The binder covers a patch of the DUF306 domain-containing protein from Sphingomonas sanxanigenens that comprises a largely nonpolar helix face, the edge of a strand and the loop between them. The binder is a nanobody, and residues are numbered sequentially along each chain. All structures here are predictions, and each outcome is computed from the modelled interface, not measured.

Target: MTILLILAGCAAPPASQPTSPPPPPPTADAAGLTGIWAIKAIDNQPLEGAPATIAFAGDRVSGTTGCNRFNGSFQLAGDRLTIGALGTTRMACPPPLMQRETVLLARFAAPLAVSGGAAGTLTLTGTGGETVLLERQ

Starting design: EVQLVESGGGLVQTGGSLRLSCTASGSISSLLFVGWYRQVPGTQYELVAGIFSGGGTIYEDSVKGRFTISRDNAKNTLYLQMNSLKPEDTGMYYCAGYSLRKKEYSWGQGTQVTVSS

This is the structural model for those sequences.
């Protein structure tokens, strides 16, 4: 007599399952992110005024908007960069720097695609096609 | 322009809690950023906490772990739950929102938080 097994595994697999396992998140150096980057442009407009930077080390991101310093964790899965909840210092700055800070941090608080360009540059691209140009320091 | 109205301030003893509310006249989810700033007399305005349009949060380092920001888009309301309050948390708390379309901030009138020792 054959043991009766419940073969529920023949049900259609969930449509949301990936067709292949995602790659493990790379370290910042594996994706070429490690180091300190100058933020050179937002949506192809060069930054004016106080310099802004972003740095990746291990699983941490940090930098300056030109007003406040910020920090957070990050994950990189393929070209998809995700930055977790941000911490910040507490300076108030003139309105142009406050606005720039808000826009930059909003970009970092949303999913980004990382792509290379000219040597020593990276572009971070938002889901709406917004860009941030980075240049290695 | 989105109008912002704060409430929920008051007097509380050290270690106590308060919950601030900020109600917007328009859709709060349309703001690139909405958050809380505070001013202590004789000081500049300082960011306390905020939420970006995509849902990401930011906290000033000294309040992280004690304060929790949240947003209810259906009620057009931003909340700040303030726990383990300290005398240095005393100040006027302002709700502010940034409109990317208008490229400008809107500010509330403020609500006083006083933490006694």
């Amino acid at each position: 007599m054959t043991i009766l097994l419940i073969l529920a595994g023949c049900a259609a697999p969930p449509a949301s399952q990936p067709t292949s396992p995602p790659p493990p998140p790379p370290t910042a150096d594996a994706a070429g992110l490690t180091g300190i980057w100058a933020i050179k442009a937002i949506d192809n407009q060069p930054l004016e005024g106080a310099p802004a930077t972003i740095a990746f080390a291990g699983d941490r991101v940090s930098g300056t908007t030109g007003c406040n310093r910020f920090n957070g964790s990050f994950q990189l899965a393929g070209d998809r960069l995700t930055i977790g909840a941000l911490g910040t210092t507490r300076m108030a700055c003139p309105p142009p720097l406050m606005q720039r800070e808000t826009v930059l941090l909003a970009r970092f608080a949303a999913p980004l695609a990382v792509s290379g360009g000219a040597a020593g540059t990276l572009t971070l691209t938002g889901t709406g096609g917004e860009t941030v140009l980075l240049e290695r320091q | 322009e989105v109008q912002l109205v704060e409430s929920g301030g008051g007097l509380v003893q050290t270690g106590g809690s308060l919950r601030l509310s900020c109600t917007a006249s328009g859709s709060i989810s349309s703001l690139l950023f909405v958050g809380w700033y505070r001013q202590v007399p004789g000081t500049q305005y300082e960011l306390v906490a905020g939420i970006f349009s995509g849902g990401g949060t930011i906290y000033e380092d000294s309040v992280k772990g004690r304060f929790t920001i949240s947003r209810d888009n259906a009620k057009n309301t931003l909340y700040l739950q303030m726990n383990s309050l300290k005398p240095e948390d005393t100040g006027m708390y302002y709700c502010a929102g940034y409109s990317l379309r208008k490229k400008e901030y809107s500010w509330g009138q403020g609500t006083q938080v006083t933490v006694s020792s």

At the start, binder CDR residues L32, F33, F52, Y98 and Y105 cover the target helix, joined by framework residues Y37 and W107. Binder residues T57, Y59 and D61 form backbone hydrogen bonds with the target strand, and binder E46 makes a salt bridge with R90 in the target loop.

The first mutant, Y59→W in CDR2, ranks worse than the starting design. Tryptophan keeps tyrosine's backbone hydrogen bonds to target L86 and T88, and binder I58 gains contact with target L105. These contacts do not explain the decline. The start remains the working design.

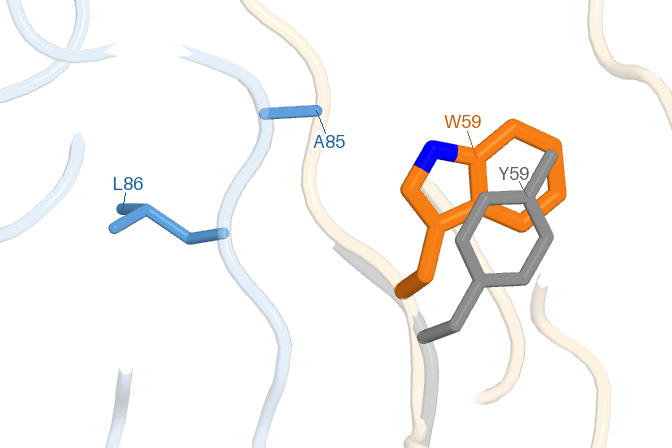
Y59→W beside target A85 and L86, with the old side chain gray, the new one orange and target residues blue. Dashes in these pictures mark polar contacts in a single prediction; some don't hold up in repeat predictions, and the text doesn't count them.

With Y105→D in CDR3, predicted affinity falls sharply. The tyrosine rests against target M98 and Q99 and hydrogen-bonds to target T102, whereas the mutant cannot be placed reliably. Aspartate probably covers too little of the helix, and its charge is costly to bury.

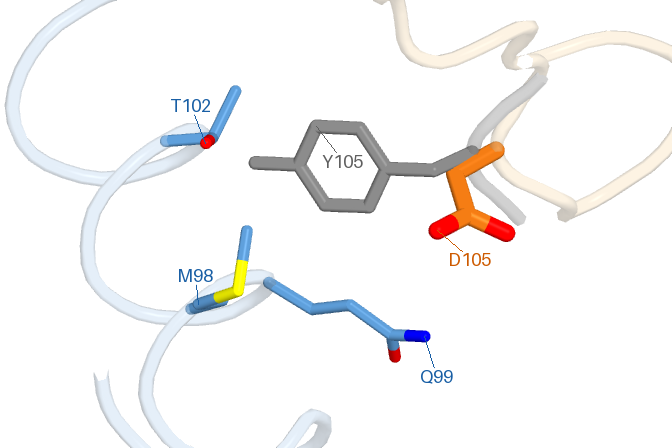
Y105→D laid onto the working design's pose, near target M98, Q99 and T102.

I58→W in CDR2 ranks far worse. Isoleucine lies against target L86 and T88, and with tryptophan no convincing complex emerges. The large ring may simply lack room where the two backbones meet.

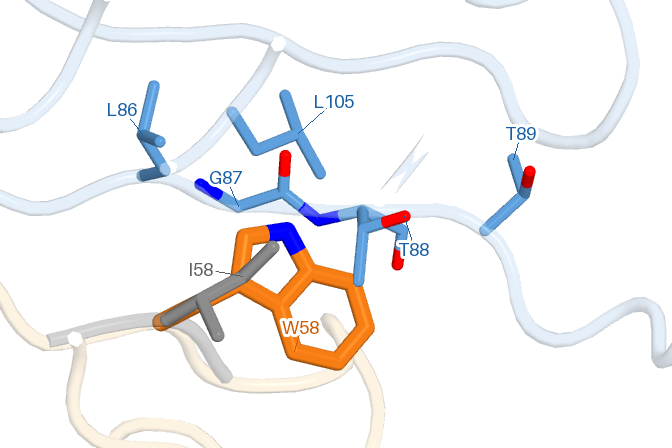
I58→W overlaid on the working design's pose, with target L86, T88 and L105.

For T57→N/Y98→S, the predicted effect is strongly negative. Binder T57 bonds to the backbone of target L86, and binder Y98 covers target Q99 and T102, but the mutant's binding mode is uncertain. Losing the CDR3 ring is a plausible cause, though the substitutions cannot be separated.

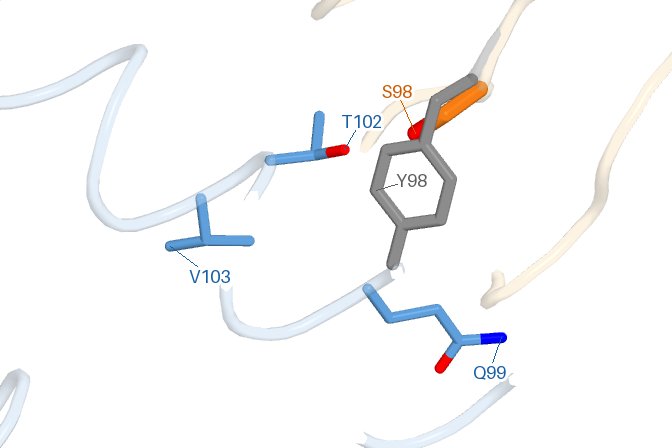
Y98→S superimposed on the working design's pose, near target Q99, T102 and V103.

F52→S/Y105→I ranks worse. In CDR2, phenylalanine spans target L105, A106 and A109, while serine touches target A109 and A110 and hydrogen-bonds to the former's backbone. Isoleucine contacts target Q99 and T102 but loses tyrosine's hydrogen bond and its contact with target M98. Other contacts shift, with both gains and losses. Thinner coverage of the helix may be responsible, through either substitution.

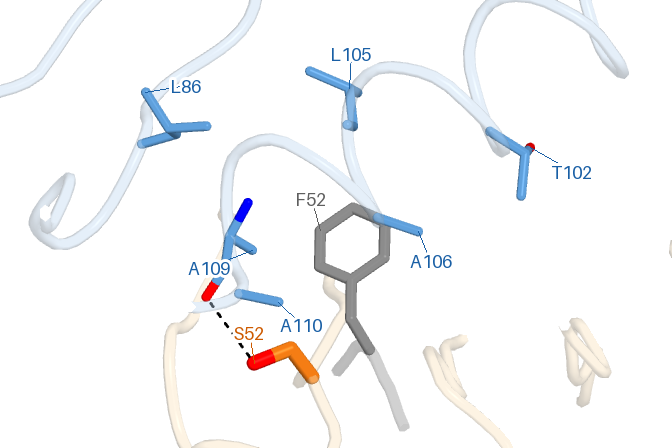
F52→S among target L105, A106, A109 and A110.

Predicted affinity decreases with T57→M in CDR2. The backbone hydrogen bond to target L86 survives, so the contacts offer no clear reason. Threonine branches at its β-carbon, which favors an extended backbone and may help this segment pair with the target strand.

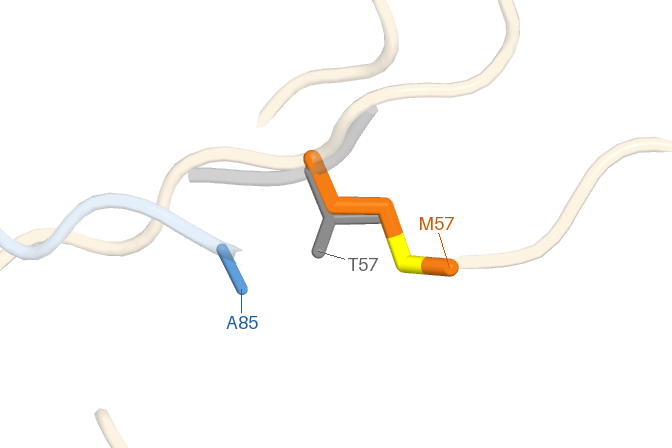
T57→M next to target A85.

Y105→S ranks far worse. Serine keeps a hydroxyl but lacks the ring that covers target M98 and Q99, and the model finds no dependable placement. Because serine is neutral, this suggests that losing nonpolar bulk is damaging even without an added charge.

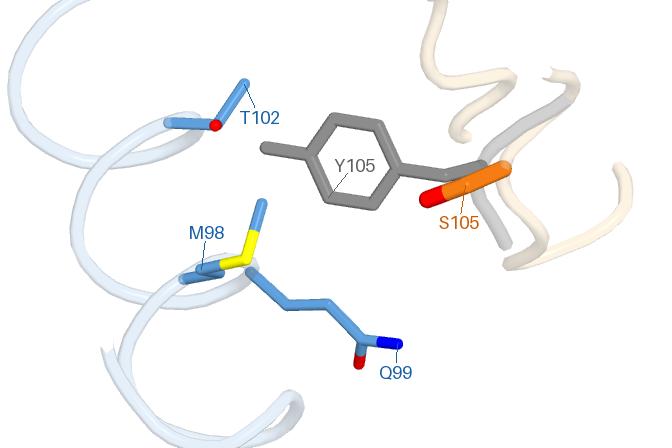
Y105→S laid onto the working design's pose, beside target M98, Q99 and T102.

With F33→M in CDR1, predicted affinity rises. Both side chains lean on target T102, and binder I58 now reaches target L105. That contact also appears with Y59→W, so it is no guarantee of improvement. Flexible methionine may fit the helix more comfortably than a rigid ring. This mutant becomes the working design.

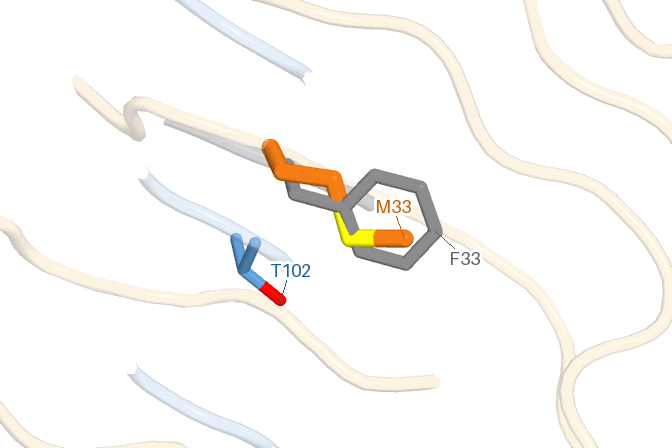
F33→M against target T102.

The predicted effect of T57→A is negative. Alanine only grazes target A85 and L86, and the backbone hydrogen bond to the latter disappears, although binder D61 picks up target G87. As with methionine, removing the branched side chain may make strand pairing less favorable.

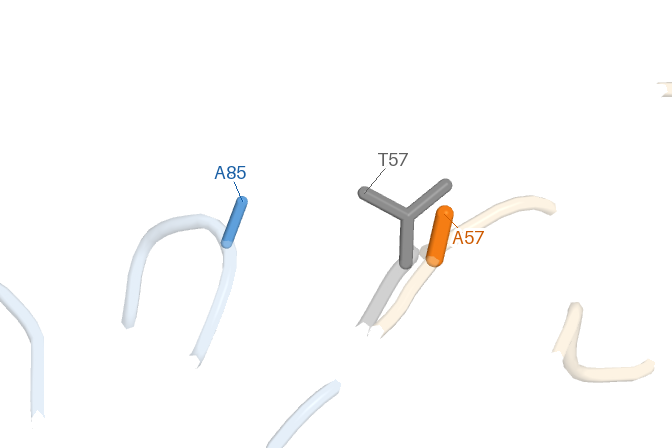
T57→A next to target A85.

F52→L brings a large decrease in predicted affinity. Leucine touches target L105, A106 and A109, just as phenylalanine does. Elsewhere, binder I58 loses target T88 and binder E46 gains target A92. These modest changes hardly explain so large a drop, though a flat ring may match the helix more closely.

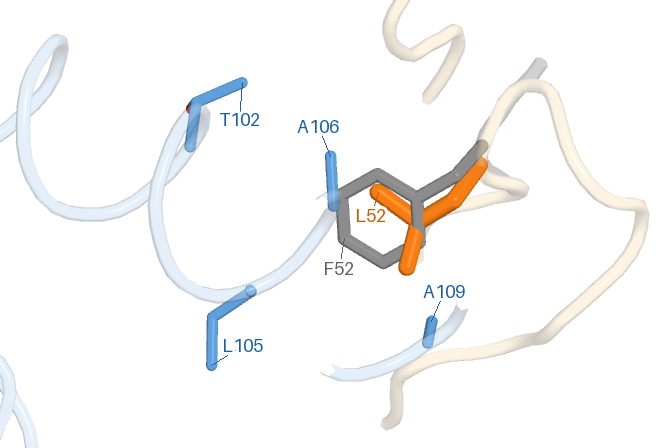
F52→L facing target T102, L105, A106 and A109.

L32→S in CDR1 ranks far worse. Leucine sits on target V103 and A106, and the serine mutant yields no trustworthy complex. A small polar side chain presumably leaves this hydrophobic spot uncovered.

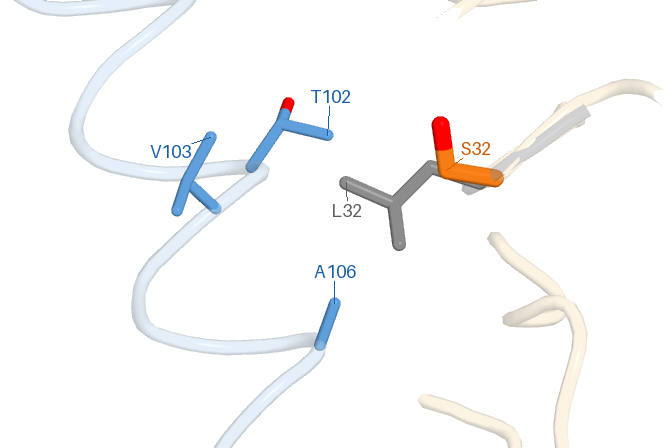
L32→S overlaid on the working design's pose, with target T102, V103 and A106.

For Y59→H/Y105→F, predicted affinity increases. Histidine retains the backbone bonds to target L86 and T88. Phenylalanine still lies against target M98 and Q99, but gives up tyrosine's hydrogen bonds to target T102 and the backbone of target M98. The ring therefore seems to matter more than the hydroxyl, although neither substitution can be credited alone. Both join M33 in the working design.

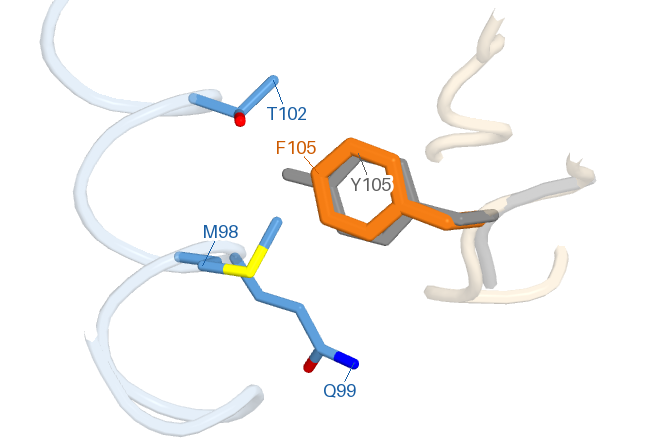
Y105→F beside target M98, Q99 and T102.

G56→R in CDR2 has a strongly negative predicted effect. Glycine just brushes target A109, and the mutant's position on the target is unresolved. Arginine may crowd the site, or the loop may need a backbone shape that glycine adopts most easily.

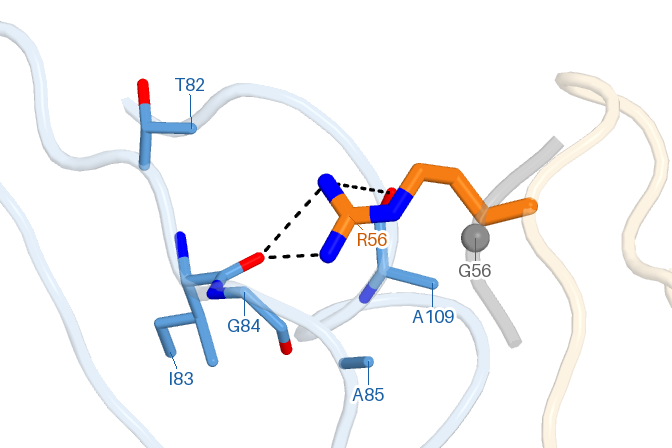
G56→R near target I83, G84, A85 and A109.

I58→V ranks better. Isoleucine contacts target L86, T88 and L105, whereas valine keeps only L86, so the contacts do not account for the gain. Valine is still branched and nonpolar, and its smaller size may let the strands settle together with less strain. V58 is carried forward.

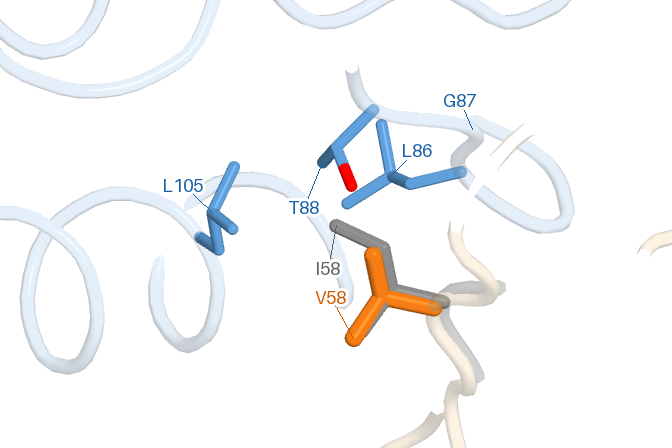
I58→V with target L86, G87, T88 and L105.

Predicted affinity falls with F52→Y. The ring still covers target L105, A106 and A109, and binder V58 gains target T88. A likely cost is the added hydroxyl, which enters nonpolar surroundings with no evident hydrogen-bond partner on the target.

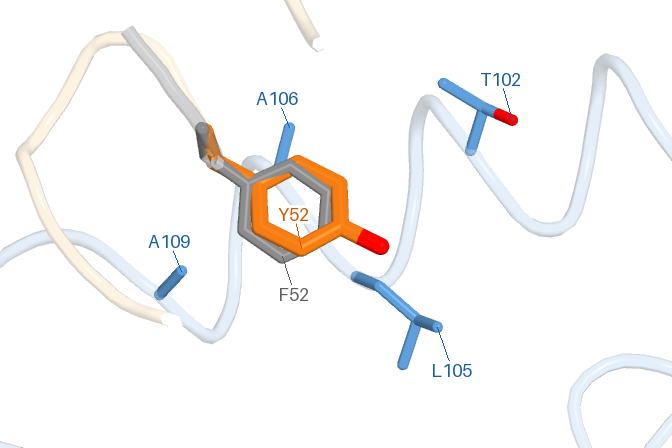
F52→Y facing target T102, L105, A106 and A109.

F52→R ranks far worse. It replaces the ring on target L105, A106 and A109 with a long, charged side chain, and no reliable binding mode is found. This nonpolar patch probably cannot repay the cost of stripping water from arginine.

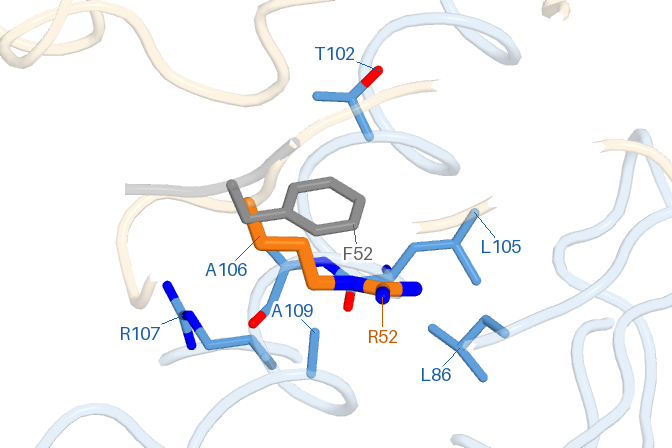
F52→R superimposed on the working design's pose, near target L105, A106, R107 and A109.

With M33→L/H59→Y, predicted affinity decreases steeply. In the working design, methionine touches target T102 and histidine pairs with the target strand, but the mutant's contacts cannot be established. Tyrosine at binder position 59 is accommodated in earlier designs, so suspicion falls on the less adaptable leucine, which is not tested alone.

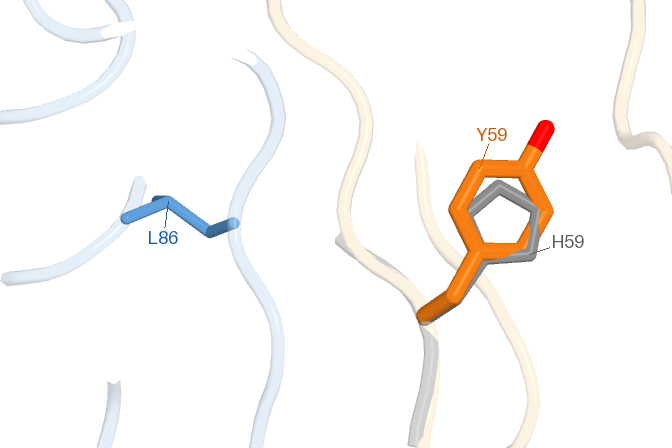
H59→Y laid onto the working design's pose, beside target L86.

The predicted effect of G56→E/F105→E is large and negative. The glycine near target A109 and the ring on target M98 and Q99 both become acidic, and the mutant has no well-defined placement. Either change could suffice, given the results for G56→R and Y105→D.

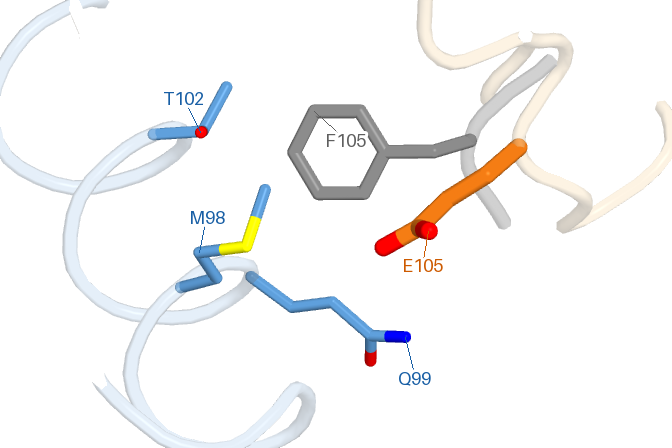
F105→E overlaid on the working design's pose, with target M98, Q99 and T102.

The best design overall carries F33→M/I58→V/Y59→H/Y105→F. It ranks far better than the start, and its interface is predicted with confidence.

Final design: EVQLVESGGGLVQTGGSLRLSCTASGSISSLLMVGWYRQVPGTQYELVAGIFSGGGTVHEDSVKGRFTISRDNAKNTLYLQMNSLKPEDTGMYYCAGYSLRKKEFSWGQGTQVTVSS

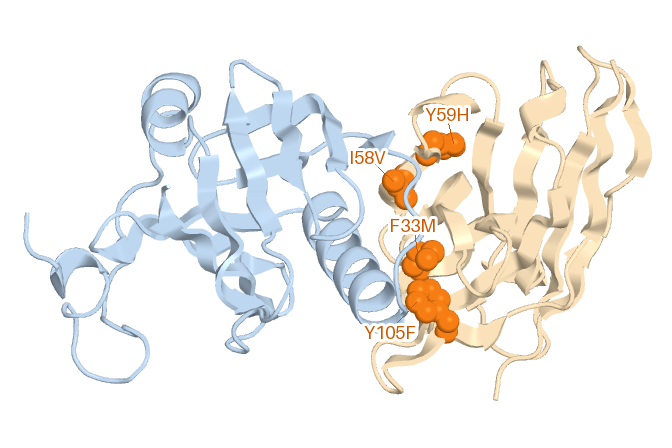
The final complex, with the target pale blue, the binder pale orange and side chains that differ from the start as orange spheres.

Against the target helix, the predictions favor nonpolar binder side chains of the appropriate shape: leucine at 32, methionine at 33, phenylalanine at 52 and an aromatic ring at 105. Position 52 is particularly selective, since even leucine and tyrosine rank below phenylalanine. Binder Y98 also seems worth keeping, although the evidence comes from a double mutant.

Along the target strand, they favor backbone pairing supported by small branched residues, with threonine at binder position 57 and valine at 58. Glycine is preferred at 56, and histidine at 59 is favored in combination with F105. In the binder framework, Y37 and W107 cover target M98 and E46 pairs with target R90, though no substitution tests them. The changes to avoid are tryptophan at binder positions 58 and 59, charged side chains at 52, 56 and 105, and small polar replacements for the residues that cover the helix.